The target is a NUDIX hydrolase from Brachybacterium: MPLPVRQLSAVLDALPGPVRRKIVWCAVRLSQPRFLVSVCAVLRTADGRVLLFEHRFWEDGRWGVPSGHMLPGETPQAAAARELREESGLRSTDLRVIDVVGGQRHRVEIWLRGSIDIDEAPGQDVLQAREICRAALLPPEQAVRVARPGQARVLRAILAREEDGGSPRPCTPG

The starting binder is a nanobody, numbered sequentially along its chain: DVQLQASGGGSVQAGGSLRLSCVASQNNIKFIVVGWYRQVPGSQRERVALIRGETIKYAGSVEGRFTISRDNAKNSIYLQMNNLKPEDSAVYYCRAVATFIYWGQGTQVTVSS

Co-folded model of the target and the binder:
Amino acid sequence: MPLPVRQLSAVLDALPGPVRRKIVWCAVRLSQPRFLVSVCAVLRTADGRVLLFEHRFWEDGRWGVPSGHMLPGETPQAAAARELREESGLRSTDLRVIDVVGGQRHRVEIWLRGSIDIDEAPGQDVLQAREICRAALLPPEQAVRVARPGQARVLRAILAREEDGGSPRPCTPG
Amino acid sequence: DVQLQASGGGSVQAGGSLRLSCVASQNNIKFIVVGWYRQVPGSQRERVALIRGETIKYAGSVEGRFTISRDNAKNSIYLQMNNLKPEDSAVYYCRAVATFIYWGQGTQVTVSS
Repeated sequence: MPLPVRQLSAVLDALPGPVRRKIVWCAVRLSQPRFLVSVCAVLRTADGRVLLFEHRFWEDGRWGVPSGHMLPGETPQAAAARELREESGLRSTDLRVIDVVGGQRHRVEIWLRGSIDIDEAPGQDVLQAREICRAALLPPEQAVRVARPGQARVLRAILAREEDGGSPRPCTPG
Repeated sequence: DVQLQASGGGSVQAGGSLRLSCVASQNNIKFIVVGWYRQVPGSQRERVALIRGETIKYAGSVEGRFTISRDNAKNSIYLQMNNLKPEDSAVYYCRAVATFIYWGQGTQVTVSS
């Protein structure tokens, strides 16, 4: 494609760099699909229980992990921490991304793991009354059984990896 | 469902004592953690004392003055507050944790100078 590429390059090269970048960025924004990005957090107490929230408006599996949409400028960790505080007032530690799940209808889910300390009080008596009815602290097996189907599958895979990865194995001498 | 009923608050002069009680509506639930928390308007709710198993923890500001206890036969959690100070004035909430986190409705404690 020497002629179309040469002509396009020449036009773009004639522009000041900031203008060229803005034009290219606008073209990409207009031509590329946009994805809704959400975070899902697998949060555990020191004794291994998993935090789930009961959602008022969910019809298929009312229980799920703390989750919500990322806002512009947030890291996934900041988004998960913010959603947890907004939904429950709880604080998390050691948040890290452990999986990214995509593919349905322009949606990407970023899954994180972390810890919660239930001895500290939440800062306010706020389960988000419009969306969240209750919070539960469940053993991992029960958490998988009650979570909504889409989350249950991912949660099961994550918790299975934690069980295997949490048992260090001695190296066998060669 | 479990309901926690807190009582025993009131007004007292500095140096006085109060005993808070919290009664759970069901006696067949094993709570992992029970405790007392307090909140001054405009501030976050803070931990005062808790019992986890055989471990008891106190906030530094109340250690030596407050005693948390529980009576499983009466489904009750107590907070004995001695040598009260004006900075102890707050709404006190009992809390119990099992599968769910349960809060009492709160009881006001007011300590006058």

All structures and effects on binding described here are computed, and none has been tested by experiment.

Were the binder to carry I101->F in CDR3, how would it fare against the starting design? It is predicted to bind better. The binder's I101 only grazes the target's A135 and L137, whereas F101 rests against both and reaches I118. In this setting the larger ring probably fills hydrophobic space left open. This mutant becomes the parent, the design on which further replacements are made.

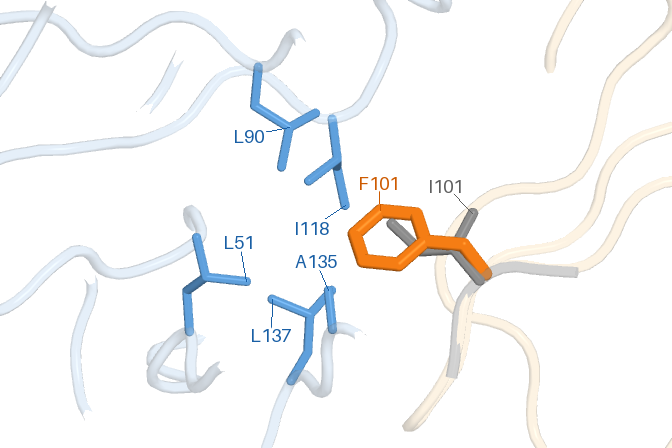
I101->F near the target's I118, A135 and L137, with the old side chain gray, the new one orange and target residues blue. Only one of the repeated predictions is pictured each time, with dashes for its possible hydrogen bonds; some don't hold up in repeat predictions, and the text doesn't count them.

Is the mutant with F100->I in CDR3 a poorer binder than the parent? Yes, it is predicted to be far poorer. The binder's F100 lies against the target's W63, R134 and A136, and with isoleucine no reliable binding arrangement emerges. This parent may depend on the broad ring, a shape suited to tryptophan and the flat end of arginine.

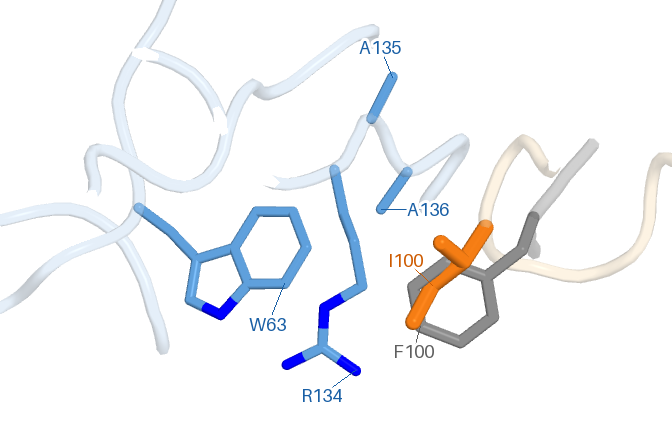
F100->I beside the target's W63, R134 and A136.

Does F100->D give the binder better affinity than the parent has? No, the expected affinity is much poorer, and the mutant cannot be placed with confidence. Aspartate could in principle pair with the target's R134, but it offers little nonpolar surface to W63 and A136, which seems to matter more.

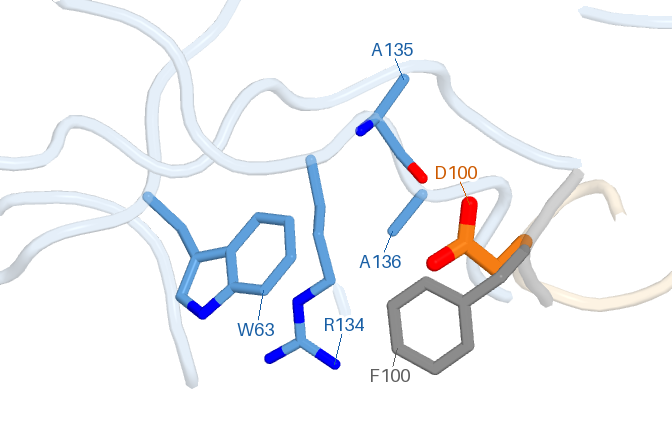
F100->D overlaid on the parent's pose, near the target's W63, R134 and A136.

Do I32->V in CDR1 and F101->I together leave binding intact? No, they are predicted to impair it severely. In the parent, I32 touches the target's R49 and I118, while F101 covers I118, A135 and L137. Shrinking both may loosen the fit around I118, but the mutant's position is too uncertain to show this.

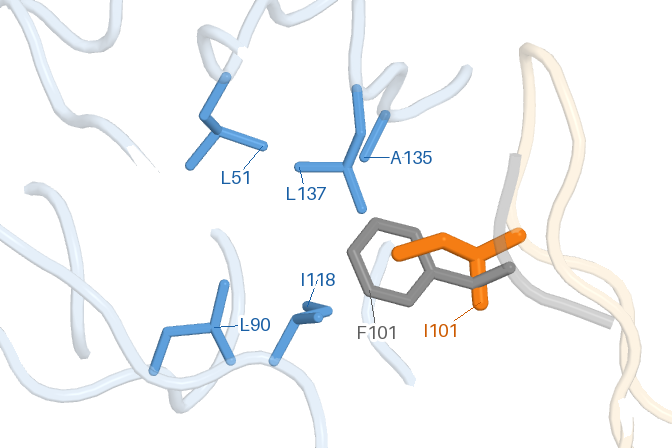
F101->I near the target's I118, A135 and L137.

How would a binder carrying L50->R in CDR2 and F101->L fare? Likely far worse than the parent, with no dependable model of the complex. The binder's L50 sits against the target's D119, so arginine looks attractive, but it could crowd the binder's R52 and K57, which are also positive. Leucine at 101 meanwhile gives up the ring, and either replacement could be responsible.

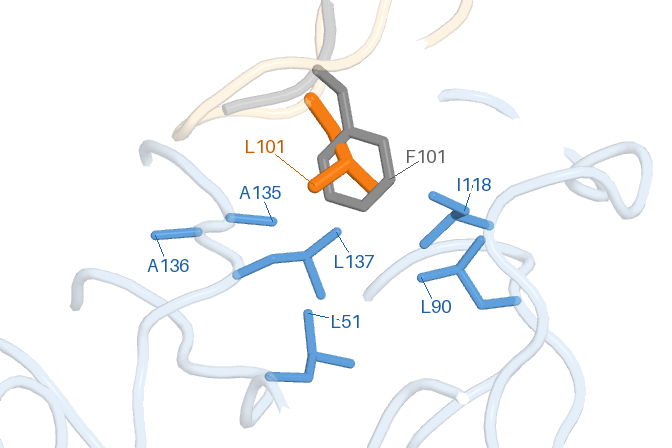
F101->L near the target's I118, A135, A136 and L137.

Is the mutant with V97->F and A98->N, both in CDR3, a poorer binder? No, it is predicted to be a better one. V97 only brushes the target's I118 and L137, while F97 settles against both. N98 makes no lasting contact, although the backbone of A98 had a hydrogen bond to the target's R49. The binder's F101 also gains contact with the target's A121, P122 and A136, as I32, V33 and Y37 lose some of theirs. Fuller hydrophobic coverage is a plausible explanation, though neither replacement is tried alone. Both pass into the new parent.

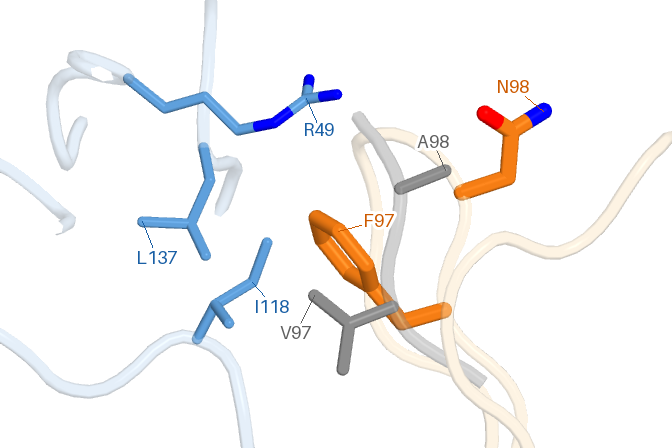
V97->F and A98->N with the target's R49, I118 and L137.

Does F101->I give better affinity than this parent has? Yes, the computed affinity improves. F101 spreads over the target's A121, P122, A135, A136 and L137. I101 instead nestles against I118 and L137 and forms a backbone-to-backbone hydrogen bond with A135. The binder's Y37 and R45 now reach the target's P122 and Q124, although its K57 loses a salt bridge to D119.

With F97 already on this hydrophobic patch, a smaller residue at 101 may let CDR3 lie closer to the target's strand. The preferred size evidently depends on the neighbors. The parent now carries I101 again.

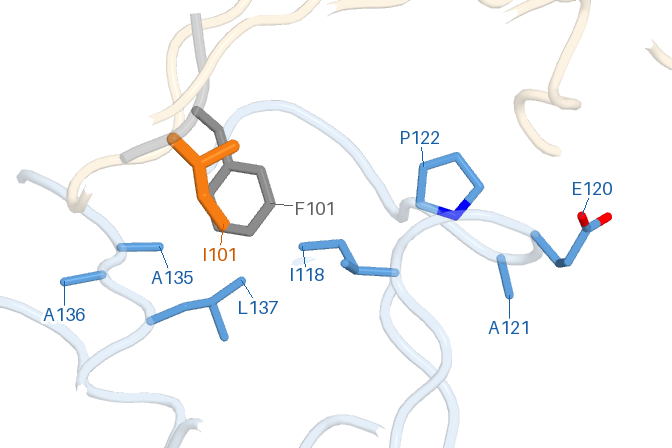
F101->I among the target's I118, A121, P122, A135 and L137.

Do R52->H and K57->Y in CDR2, combined with F100->Q, leave binding intact? No, modeled binding suffers greatly, and no convincing complex forms. The binder's R52 has a salt bridge to the target's D119 that a mostly neutral histidine would struggle to keep, while K57 hardly reaches that residue. Glutamine also puts a polar group where F100 meets W63. The separate costs are unknown.

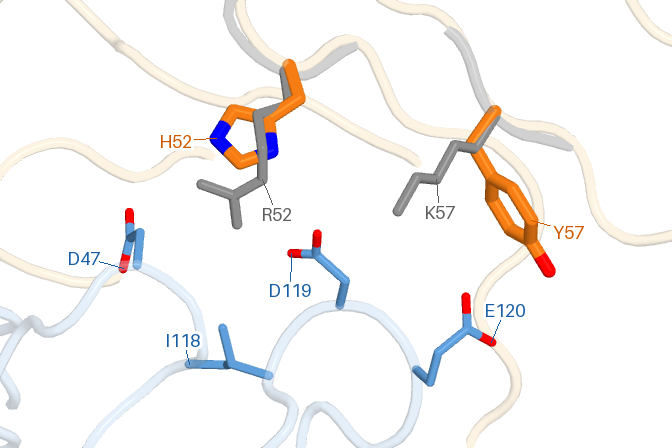
R52->H and K57->Y overlaid on the parent's pose, near the target's D47, D119 and E120.

Were the binder to carry L50->F with R95->Y and F97->D in CDR3, how would it fare? Likely far worse, with its placement unresolved. The binder's R95 forms a hydrogen bond to the backbone of the target's I118 and a salt bridge to D119, and tyrosine cannot supply that charge. The mutant also adds bulk beside D119 and puts a carboxylate where F97 covers L137. Any of these could contribute.

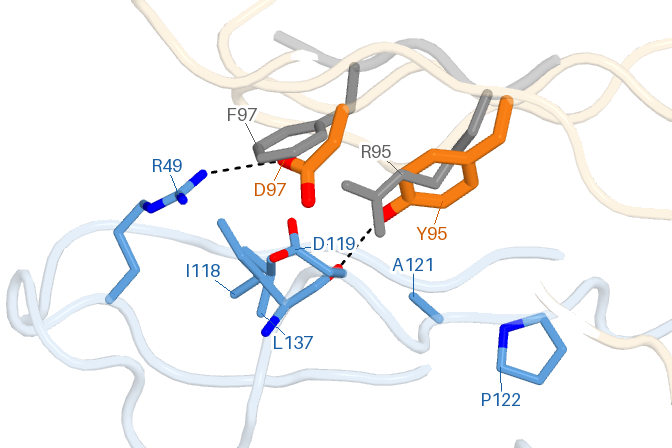
R95->Y and F97->D near the target's I118, D119 and L137.

Is the mutant with K57->R and F100->N a poorer binder? Yes, far poorer by prediction, and it finds no well-defined place on the target. Position 57 keeps its charge and has little contact to lose. Suspicion therefore leans toward asparagine, which is small and polar where F100 covers the target's W63, R134 and A136, but the pair cannot establish this.

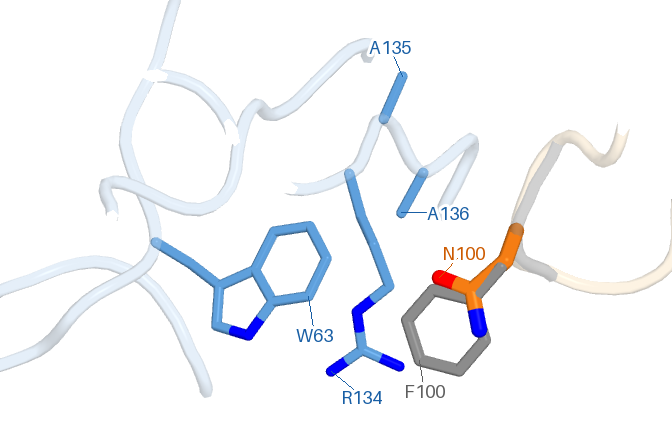
F100->N overlaid on the parent's pose, beside the target's W63, R134 and A136.

Does R52->I give the binder better affinity? No, predicted affinity falls sharply, leaving no trustworthy complex. Isoleucine cannot form the salt bridge that R52 makes with the target's D119. Because this replacement comes alone, it is good evidence that a positive charge matters here.

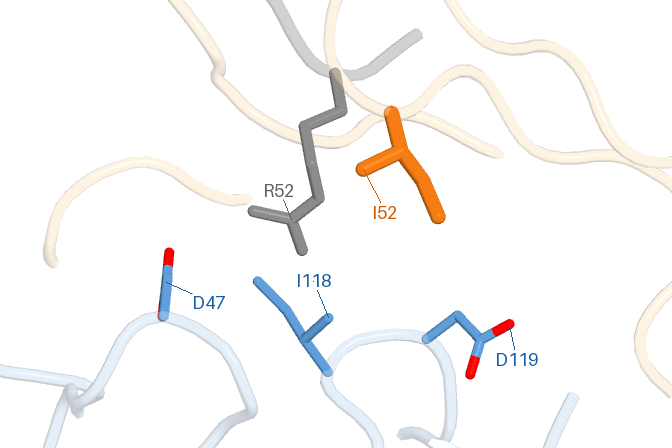
R52->I near the target's D47, I118 and D119.

Do I32->S, R52->K and F100->I leave binding intact? Yes, and they are predicted to improve it. The binder's K52 preserves the salt bridge to the target's D119, and S32 gives up only a faint contact with R49. I100 still leans on W63 and R134, though no longer on A136.

These contacts do not explain the gain, and no single replacement can take the credit. F100->I fared very poorly in an earlier parent, so its effect appears to depend on the surrounding sequence. All three are carried forward.

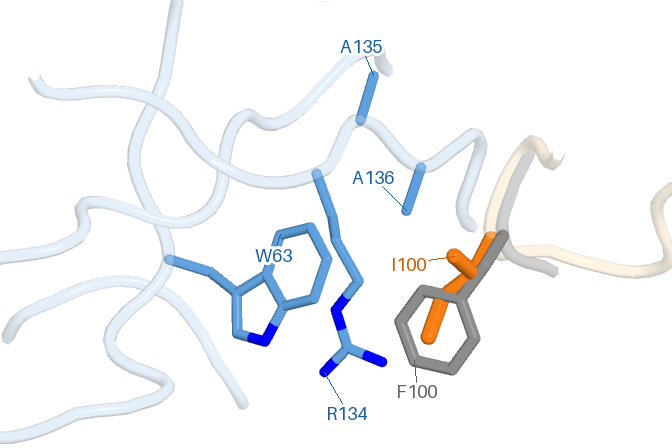
F100->I with the target's W63, R134 and A136.

How would the binder fare with K52->D, R95->T and N98->R? Likely far worse than the parent, and its position becomes uncertain. Both K52 and R95 form salt bridges to the target's D119, so the mutant removes these and introduces a like charge. N98, whose backbone in this parent bonds to the target's R49, also turns positive. Poor charge matching is a reasonable inference.

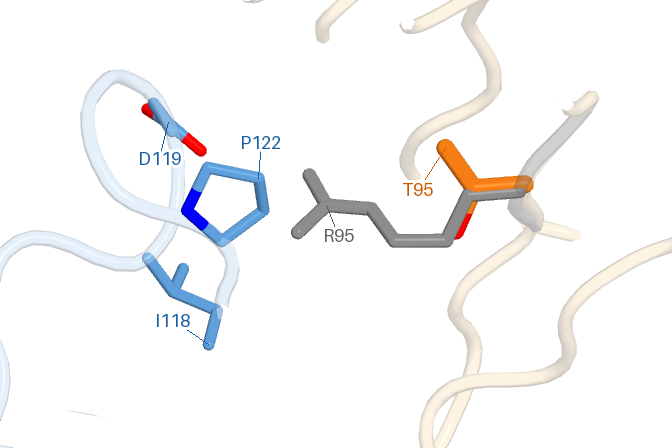
R95->T overlaid on the parent's pose, near the target's I118, D119 and P122.

Is the mutant with T99->A and I101->E a poorer binder? Yes, it is expected to be much poorer, and no credible arrangement is found. The binder's T99 and I101 pair through their backbones with the target's L137 and A135. Alanine offers less surface to L138, and glutamate brings a charge to the hydrophobic patch of I118 and L137. Either might unsettle the pairing.

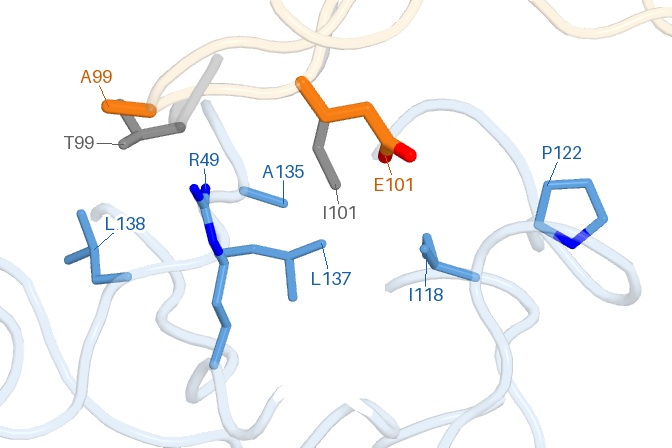
T99->A and I101->E overlaid on the parent's pose, near the target's I118, A135, L137 and L138.

Do K57->Y, F97->V and I100->F give better affinity? No, computed affinity is far poorer, with no reliable placement. Valine may cover the target's L137 less well than F97 does. However, V97 and F100 both served in earlier parents, and K57 has no persistent contact to lose, so the contacts leave the size of this drop unexplained.

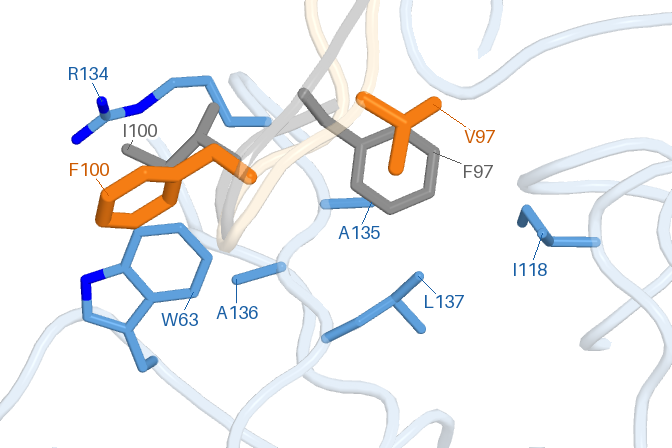
F97->V and I100->F near the target's W63, I118, R134 and L137.

Does T99->W leave binding intact? No, it is predicted to impair it greatly. Yet W99 keeps both the backbone hydrogen bond to the target's L137 and the contact with L138, so the contacts do not account for the loss. Perhaps the bulky ring fits poorly, or threonine's branched side chain better supports an extended backbone.

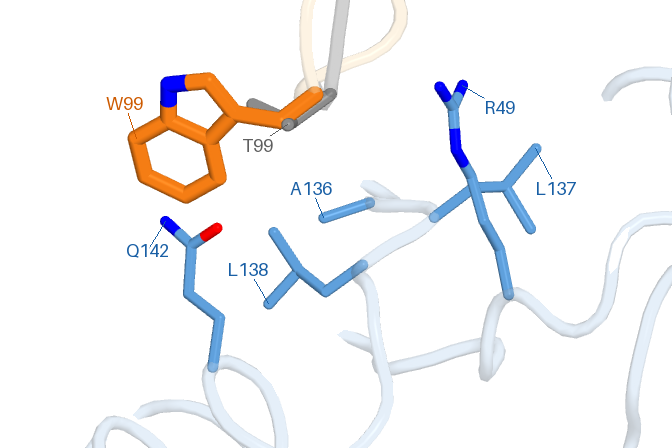
T99->W beside the target's R49, L137, L138 and Q142.

Were the binder to carry L50->K, N98->Y and I101->Y, how would it fare? Likely far worse, with no settled position on the target. Lysine adds another positive charge near the target's D119, and tyrosine at 98 adds bulk near R49. At 101, a ring may again be a poor companion for F97, and its hydroxyl would face the nonpolar I118 and L137. These effects cannot be separated.

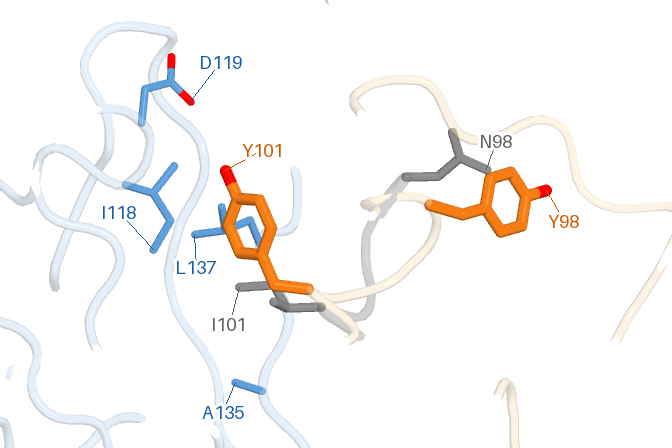
N98->Y and I101->Y overlaid on the parent's pose, near the target's I118, A135 and L137.

The best design overall carries I32->S, R52->K, V97->F, A98->N and F100->I. It has a confidently modeled interface and is predicted to bind far better than the starting design.

Its sequence is: DVQLQASGGGSVQAGGSLRLSCVASQNNIKFSVVGWYRQVPGSQRERVALIKGETIKYAGSVEGRFTISRDNAKNSIYLQMNNLKPEDSAVYYCRAFNTIIYWGQGTQVTVSS

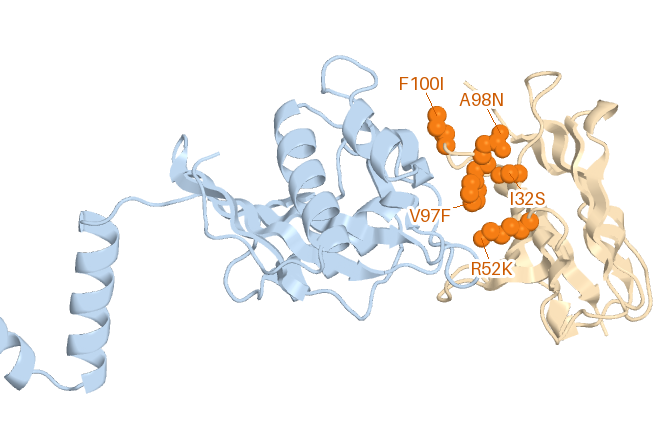
The final complex, with the target pale blue, the binder pale orange and side chains that differ from the start as orange spheres.

The predictions favor a binder whose CDR3 runs along the target's strand, with backbone hydrogen bonds from T99 to L137 and from I101 to A135. They favor hydrophobic cover for the target's I118 and L137, best supplied here by F97 with I101. Position 100 suits a nonpolar side chain against W63 and R134, with the choice of phenylalanine or isoleucine depending on the rest of the binder.

The target's D119 calls for positive partners: lysine or arginine at binder position 52 and, on less direct evidence, arginine at 95. The framework completes the modeled interface, although these residues were never varied. The binder's D1 and R47 form salt bridges with the target's R134 and E120, and its Y37, R45 and W103 meet the loop spanning D119 to D125.

The clearest things to avoid are losing the charge at 52, aspartate at 100 and tryptophan at 99. Other polar residues at 97, 100 or 101, and replacements of L50, also accompany poor predictions, but only in combinations. Above all, the predictions favor choosing hydrophobic side chains together, since the same replacement can help in one parent and hurt in another.